Interviewer: The target is a tyrosine-protein phosphatase from Lactobacillaceae, an enzyme that removes phosphate from tyrosines; the sequence may be only one domain of it. The binder is an 89-residue minibinder.
Target sequence: MTASRFIPIQNAINLRTLSGYQTTDGLIIKPNKLLRSGMLSHLSQDDAEVLATQYGLSVVIDLRMDEEIRRDPDTLPQAANYYQLPVLPFSDHANFSQRLKRRFTRPENPSVRMYRKMLTDSHAKAAYREMFDILLNNTSEGQAVLIHCSAGKDRTGVGLMLVEGALGLSNETIRADYLLSNDPLAGLNTSAHQGNRSDHHTQIESIGQQPATHENVHTIFNLIQKDYSSWQEYLTTELRLTETDMSELRHIYLTNPSQKRSPALGNPGAADYASIRRYDAYLSEIPSYAKVMAN
Starting binder: MLSRRERSLRRAVRRALRRHGVPLGAVFIAYRLDRIVRLAAYADPDDPDSDVLHFRYRRNGDRWRYDSTYRTPAEDFDESRYGRYRFRD

Predicted starting complex, target first:
Amino acid sequence: MTASRFIPIQNAINLRTLSGYQTTDGLIIKPNKLLRSGMLSHLSQDDAEVLATQYGLSVVIDLRMDEEIRRDPDTLPQAANYYQLPVLPFSDHANFSQRLKRRFTRPENPSVRMYRKMLTDSHAKAAYREMFDILLNNTSEGQAVLIHCSAGKDRTGVGLMLVEGALGLSNETIRADYLLSNDPLAGLNTSAHQGNRSDHHTQIESIGQQPATHENVHTIFNLIQKDYSSWQEYLTTELRLTETDMSELRHIYLTNPSQKRSPALGNPGAADYASIRRYDAYLSEIPSYAKVMAN
Amino acid sequence: MLSRRERSLRRAVRRALRRHGVPLGAVFIAYRLDRIVRLAAYADPDDPDSDVLHFRYRRNGDRWRYDSTYRTPAEDFDESRYGRYRFRD
Repeated sequence: MTASRFIPIQNAINLRTLSGYQTTDGLIIKPNKLLRSGMLSHLSQDDAEVLATQYGLSVVIDLRMDEEIRRDPDTLPQAANYYQLPVLPFSDHANFSQRLKRRFTRPENPSVRMYRKMLTDSHAKAAYREMFDILLNNTSEGQAVLIHCSAGKDRTGVGLMLVEGALGLSNETIRADYLLSNDPLAGLNTSAHQGNRSDHHTQIESIGQQPATHENVHTIFNLIQKDYSSWQEYLTTELRLTETDMSELRHIYLTNPSQKRSPALGNPGAADYASIRRYDAYLSEIPSYAKVMAN
Repeated sequence: MLSRRERSLRRAVRRALRRHGVPLGAVFIAYRLDRIVRLAAYADPDDPDSDVLHFRYRRNGDRWRYDSTYRTPAEDFDESRYGRYRFRD
């Protein structure tokens, strides 16, 4: 019926494209530039190569901890560049003021606390800060960055909210993308990764087995709105992105929508990506249009 | 023999370090990408409680340019996660 964002690869977990999401000012995310998933541990080598050849996968950002990777190492395309940026463990370096605040507030839901800490903890922020530099480094057309964790829901979800906020997607679109982890095509409810736990991963694994919730995404939106007023203010203050960085991210990852309808604009097929890429290449050949304001 | 890009990076790094009074031997590599490099150093190399300076460099073509510096408290910096940066010459 409608085109699916999920990429149909056997044994993939929550694997999907961000191609075609629209910004509030009418641009769209380029094809073959941004992917998200759970772990790639169960792919065959042939299927990993399909991601490279048909979906442009050339950069993998793995947000998992060392033990998770040791247990379930990714299957990667041979040509892909791999970066581990562990979001966890959170730092134990809460300052004195933060300790006093927590003492006087009611206990939070553990999932909500984890989501808030992914934006406030120094260790987590360092991982997401480096994620943006890798994204900025990936300038070539048709070369995609895949961002993943274990289920592709929580650490990946927050990471993609930050990217989508930087690119200028609406909060409604950001929420809808986050909640797609609940779609049966994500495969989270049929996975065997609900199995055994190690002691130091029990809370993370428990949260990872829960659905994507409105409460978790609301925690992020409330923090951004209340404490920073905008995604841009959070990104500049906490992740130290410059105005130049945000302008370059938009240039690398966004394009104008086609004036002639591409077949299957939301479809993960190769024809959809090729049509969008050609339109973008055409616009960049118009000097006055290509020089639209960076300030 | 160093490439044009590598010579350009070394010049940009040395200029930024001199401007901030940071000796070359006191620098950690946060990461080194094709278009972006980030280095870190204690503001006072003899005081591990001093702020940490983060130097960011951006490449355009074959030229590296200093992009920005920011500070973080020492308690937010785990040097064990980073290799030391050494200029052999």
Where does the binder sit?

Designer: Mostly on two target helices and the loops beside them. One helix offers Arg129, Glu130, Asp133, Ile134 and Leu136, ending near Asn137; the other offers Asp245 and Glu248. So the surface is largely acidic, with a greasy patch around Tyr83 and Ile134. The binder answers with Arg35, Arg38, Arg56 and Arg58, while Leu33 covers the patch. Structures and outcomes here, good, bad or neutral, are all computed, not measured.

Interviewer: The first step pairs tyrosine 31 to valine with arginine 56 to isoleucine. What's the verdict?

Designer: Binder Tyr31 lies against target Glu130 and Asp133 and hydrogen-bonds to Asp133. Arg56 forms salt bridges with Asp133 and Asp245. The prediction is unfavourable, with much weaker binding, so the start remains the current lead. Val31 still touches both acids but has no hydrogen bond, Ile56 only grazes Arg129, and the pose shifts. Probably the acids miss their polar and charged partners, though the pair can't be separated.

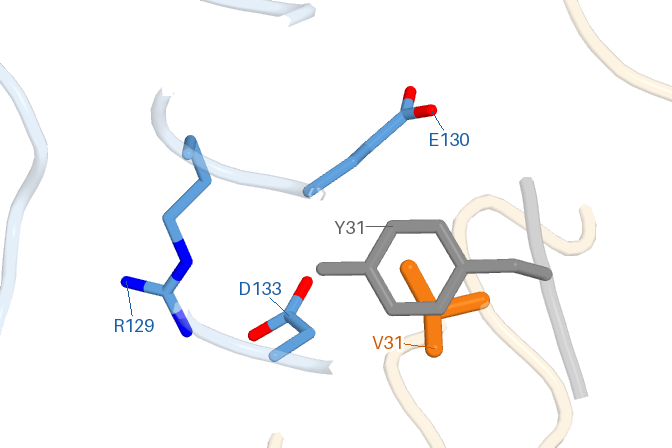
Tyrosine 31 to valine, old side chain gray and new one orange, with target Arg129, Glu130 and Asp133 in blue. Throughout, dashed lines are the polar contacts of just the one model drawn; only those that persist from model to model count as bonds in the text.

Interviewer: Next, arginine 56 to lysine with aspartate 76 to methionine. What is the predicted consequence for target engagement?

Designer: Arg56 holds the same two salt bridges, and Asp76, in a loop, rests on target Ser122. Engagement is predicted to be much weaker, and the lead stands. The model doesn't settle on a reliable pose, so there are no new contacts to read. Lysine keeps the positive charge, so the cause stays open.

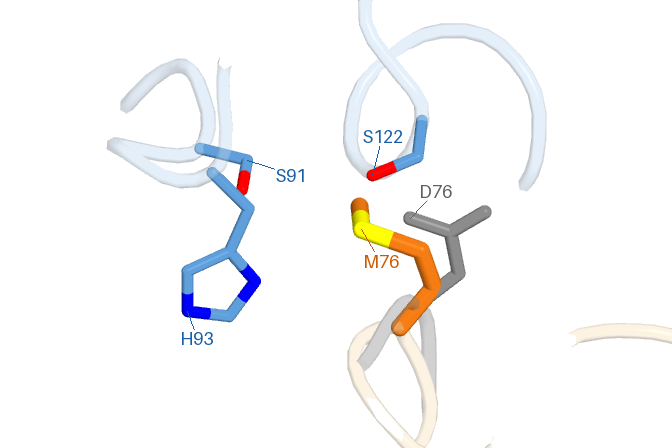
Aspartate 76 to methionine, laid onto the earlier pose, near target Ser91, His93 and Ser122.

Interviewer: Is the binder predicted to bind better with leucine 2 to alanine and isoleucine 29 to valine?

Designer: Neither old residue has a steady contact with the target. Yes, better, by prediction, and both mutations are carried forward. The new residues don't touch the target either. Elsewhere, binder Tyr70 gains a hydrogen bond to target Arg129, but the contacts don't show how these mutations would cause that.

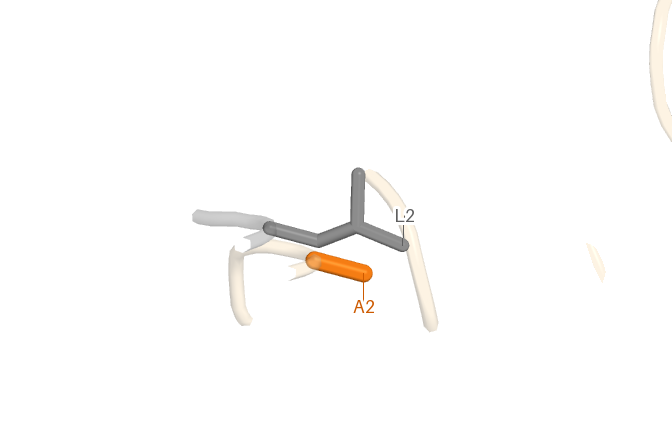
Leucine 2 to alanine, with no target residue close enough to be drawn.

Interviewer: Now alanine 43 to arginine, histidine 54 to valine, arginine 71 to glutamate and serine 80 to aspartate. Is the interaction likely to be reinforced?

Designer: Of the four, only Arg71 comes near the target, brushing Arg240. No, the prediction is that binding is badly undermined, so the current lead stays. None of the new residues makes a steady contact. The pose shifts, Tyr70 loses its hydrogen bond to Arg129, and binder Asp76 ends up near target Asp92. That pairing of like charges may contribute, but four mutations at once hide the cause.

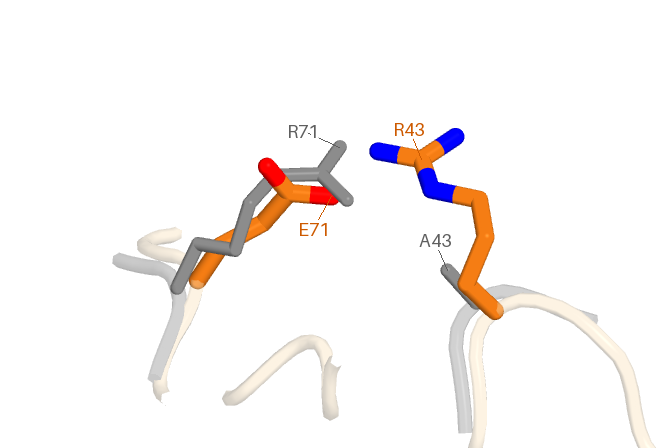
Arginine 71 to glutamate and alanine 43 to arginine, the old binder laid onto the new pose, with no target residue close enough to be drawn.

Interviewer: Imagine a version that differs from the lead by arginine 58 to threonine, tryptophan 64 to phenylalanine, arginine 71 to glutamate and tyrosine 82 to phenylalanine. How would its predicted affinity compare?

Designer: Arg58 makes salt bridges with target Asp245 and Glu248. Arg71 only brushes Arg240, and Trp64 and Tyr82 have no steady contact. The predicted affinity is much lower, and nothing is kept. Thr58 reaches nothing steadily, and Ile36, itself unchanged, loses its contact with Leu136. An uncharged threonine can't replace those salt bridges, a plausible reason, though not an isolated one.

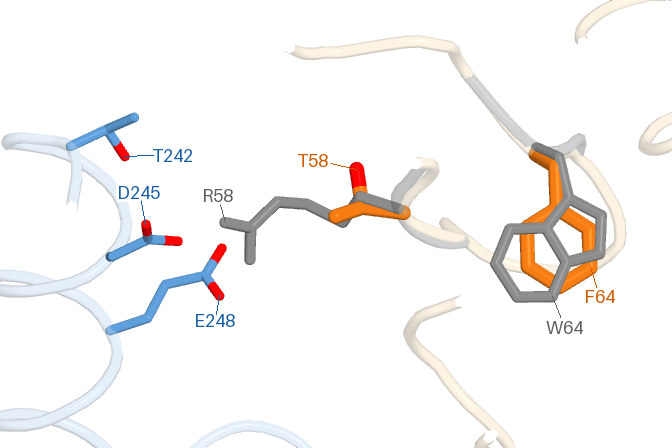
Arginine 58 to threonine and tryptophan 64 to phenylalanine, with target Thr242, Asp245 and Glu248.

Interviewer: Then isoleucine 36 to phenylalanine, alanine 40 to methionine, tyrosine 57 to leucine and tyrosine 66 to phenylalanine. Is that predicted to be stronger or weaker than the lead?

Designer: Ile36 sits against target Asp133 and Leu136; the other three have no steady target contact. Stronger, the model predicts, and all four mutations join the lead. Phe36 touches the same two residues, while Asp76 lets go of Ser122. The larger aromatic ring may cover Leu136 better, but the contacts don't prove it, and the other three changes may matter too.

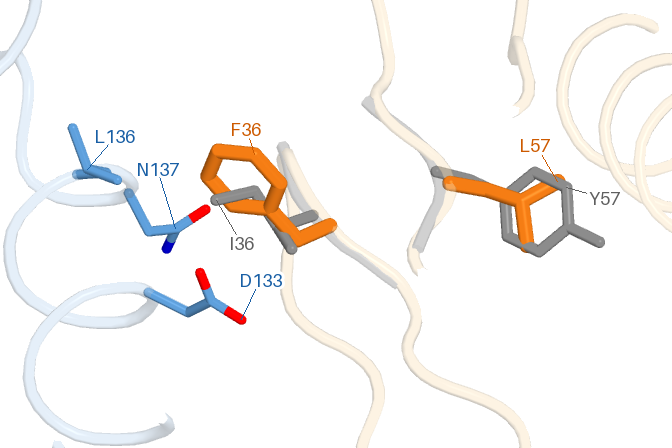
Isoleucine 36 to phenylalanine and tyrosine 57 to leucine, with target Asp133, Leu136 and Asn137.

Interviewer: What's the verdict on leucine 33 to histidine with arginine 56 to lysine?

Designer: Leu33 nestles among target Tyr83, Asp133, Ile134 and Asn137, and Arg56 bridges Asp133 and Asp245. Unfavourable: much weaker binding is predicted, and the lead is unchanged. No dependable pose emerges. Histidine is more polar than leucine, so it probably suits the greasy patch less well, but the step doesn't isolate it.

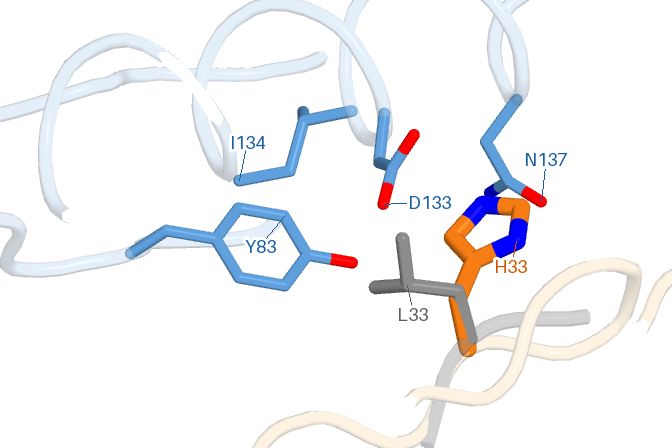
Leucine 33 to histidine, laid onto the earlier pose, with target Tyr83, Asp133, Ile134 and Asn137.

Interviewer: Now arginine 38 to methionine, again with arginine 56 to lysine. What is the expected effect on engagement?

Designer: Arg38 has a salt bridge to target Asp133, and Arg56 has its two. Probably no real change in engagement, so the current lead is kept as it is. Met38 makes only slight contact with Arg129 and Asp133. Lys56 keeps both salt bridges, though it sits near the like-charged Arg129. Phe36 gains Asn137, while Tyr70 loses Arg129. Lysine's retained charge may explain why the swap is tolerated here.

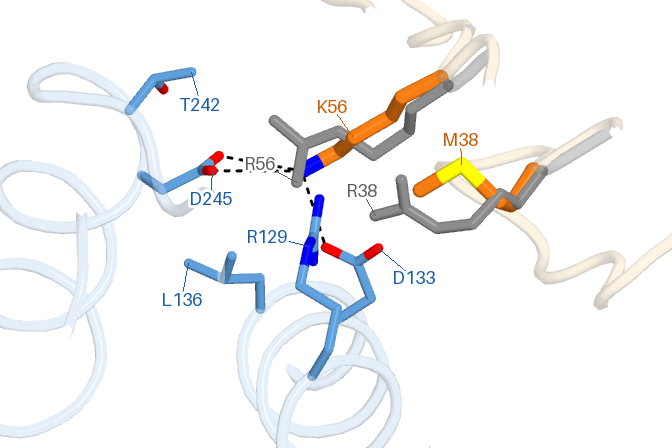
Arginine 56 to lysine and arginine 38 to methionine, with target Arg129, Asp133, Leu136, Thr242 and Asp245.

Interviewer: Is it predicted to bind better with tyrosine 31 to aspartate, leucine 33 to isoleucine, aspartate 67 to asparagine and glutamate 75 to aspartate?

Designer: Tyr31 meets Glu130 and Asp133, Leu33 fills the greasy patch, Asp67 sits near the like-charged Asp245, and Glu75 touches His93. No, much worse, by prediction, and the lead holds. The pose is unreliable. Asp31 would put a negative charge beside two target acids, a likely problem, but the step can't single it out.

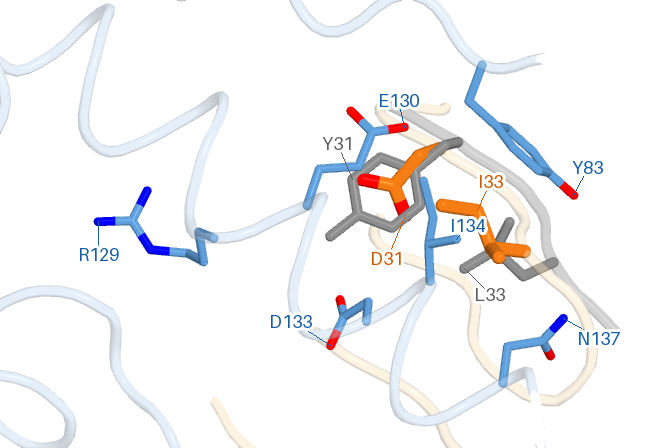
Leucine 33 to isoleucine and tyrosine 31 to aspartate, laid onto the earlier pose, with target Tyr83, Arg129, Glu130, Asp133, Ile134 and Asn137.

Interviewer: Leucine 33 to phenylalanine, arginine 35 to tyrosine, arginine 56 to isoleucine and arginine 58 to phenylalanine: is binding likely to be reinforced?

Designer: Arg35 is the busiest residue. Its side chain hydrogen-bonds to the backbone of target Leu136 and forms a salt bridge with Glu248, its own backbone hydrogen-bonds to Asn137, and it touches Thr139. Leu33, Arg56 and Arg58 have the contacts already described. No, binding is predicted to be severely undermined, and the lead stays. No trustworthy pose results. Losing three positive charges against an acidic surface is the likeliest reason.

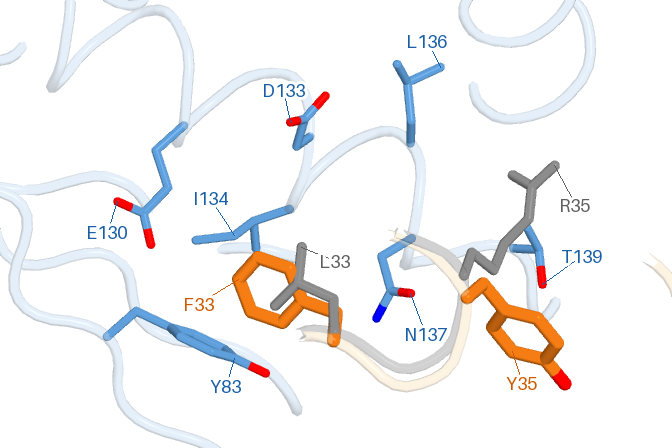
Arginine 35 to tyrosine and leucine 33 to phenylalanine, laid onto the earlier pose, with target Tyr83, Glu130, Asp133, Ile134, Leu136, Asn137 and Thr139.

Interviewer: Suppose the lead takes arginine 35 to lysine, arginine 38 to leucine, arginine 56 to lysine and tyrosine 70 to leucine. How does its predicted affinity compare?

Designer: The three arginines hold their usual partners, and Tyr70 hydrogen-bonds to target Arg129 and also touches Arg240. Much lower affinity is predicted, so nothing carries over. Again the pose can't be trusted. Leu70 can't make a side-chain hydrogen bond, which may hurt, but Lys35 and Leu38 are equally open suspects.

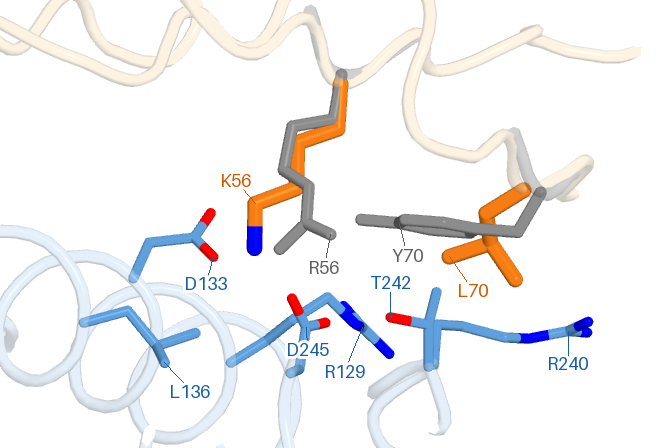
Tyrosine 70 to leucine and arginine 56 to lysine, laid onto the earlier pose, with target Arg129, Asp133, Leu136, Arg240, Thr242 and Asp245.

Interviewer: Arginine 35 to lysine with arginine 56 to methionine: is that predicted to be stronger or weaker than the lead?

Designer: At stake are Arg35's whole network and Arg56's salt bridges to Asp133 and Asp245. Much weaker, the model predicts, and the lead remains. Lys35 keeps only faint contact with Asn137 and Glu248, and Met56 lies against Glu130. The pose shifts: Arg38 trades Asp133 for Glu130, and Arg58 loses Glu248. Uncharged methionine can't form Arg56's salt bridges, and lysine seems a poor stand-in for Arg35, though their shares are unknown.

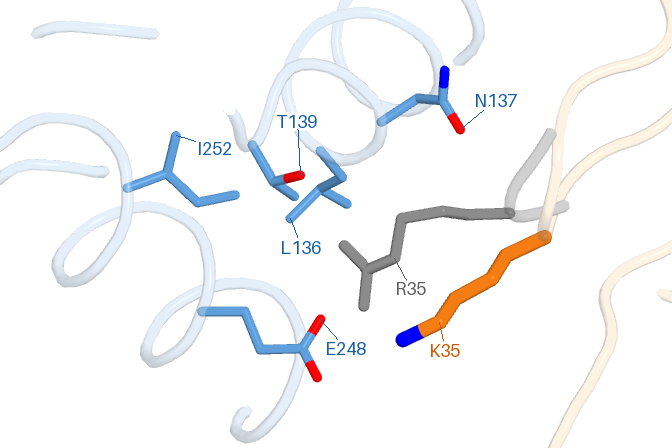
Arginine 35 to lysine, with target Leu136, Asn137, Thr139, Glu248 and Ile252.

Interviewer: And the verdict on arginine 38 to asparagine with arginine 56 to methionine?

Designer: Both arginines hold Asp133, and Arg56 also holds Asp245. Unfavourable, with much weaker binding predicted; the lead is untouched. Asn38 hydrogen-bonds to Glu130, Met56 rests on Arg129, and the pose shifts. Arg58 loses Glu248 and ends up near Arg129. Removing two positive charges probably leaves the target's acids poorly matched.

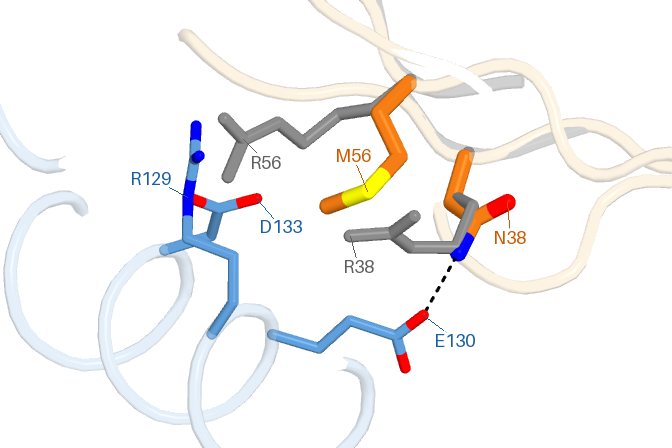
Arginine 56 to methionine and arginine 38 to asparagine, the old binder laid onto the new pose, with target Arg129, Glu130 and Asp133.

Interviewer: Leucine 33 to phenylalanine, arginine 35 to glycine, phenylalanine 36 to glutamate and arginine 38 to alanine. What is the likely effect on engagement?

Designer: Leu33 fills the greasy patch, Arg35 has its network, Phe36 covers Asp133 and Leu136, and Arg38 bridges Asp133. Engagement is probably much weaker, and the lead is kept. No reliable pose forms. Two positive charges go and a negative one arrives near Asp133, which likely repels, but the four effects can't be split.

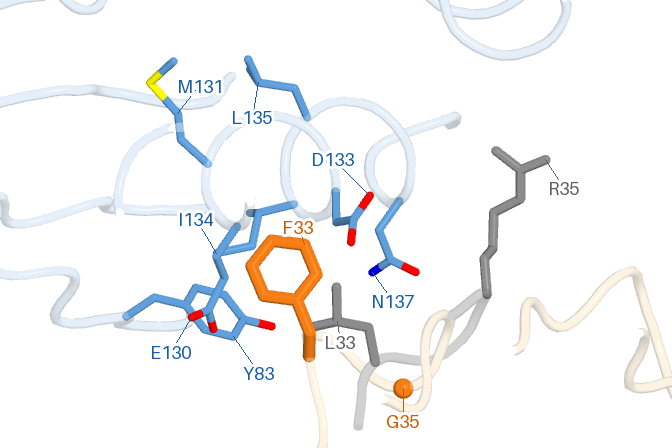
Leucine 33 to phenylalanine and arginine 35 to glycine, laid onto the earlier pose, with target Tyr83, Glu130, Met131, Asp133, Ile134, Leu135 and Asn137.

Interviewer: So which design comes out on top?

Designer: The lead from the isoleucine 36 to phenylalanine step, which also carries Ala2, Val29, Met40, Leu57 and Phe66. It is predicted to bind far better than the start, with a confident modelled interface.
Best design: MASRRERSLRRAVRRALRRHGVPLGAVFVAYRLDRFVRLMAYADPDDPDSDVLHFRLRRNGDRWRFDSTYRTPAEDFDESRYGRYRFRD

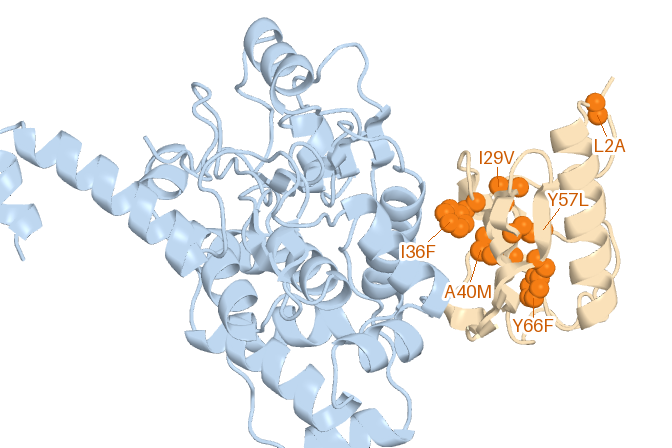
The whole complex, target pale blue and binder pale orange, with the side chains that differ from the start as orange spheres.

Interviewer: What does this target want from a binder?

Designer: The predictions favor positive charge facing Asp133, Asp245 and Glu248. Arg35 looks most demanding: lysine, tyrosine and glycine all appear only in designs predicted to be much weaker, always alongside other changes. Arg58 is best kept too, since threonine and phenylalanine fare no better in their mixed steps. At 56, isoleucine and methionine appear only in losing steps, while lysine is tolerated in one pairing. Position 38 may be more forgiving, as methionine held level in that same pairing.

Interviewer: And the uncharged positions?

Designer: The predictions favor keeping leucine at 33 for the greasy patch; histidine, isoleucine and phenylalanine all sit in losing combinations. Phenylalanine at 36 is favored, with the caveat that it arrived in company. Tyrosine at 31 and 70 offers both a ring and a hydrogen bond. Avoid adding negative charge beside Glu130 and Asp133, or stripping several arginines at once. Asp67, close to Asp245, remains an open question, because its only change came within a losing group.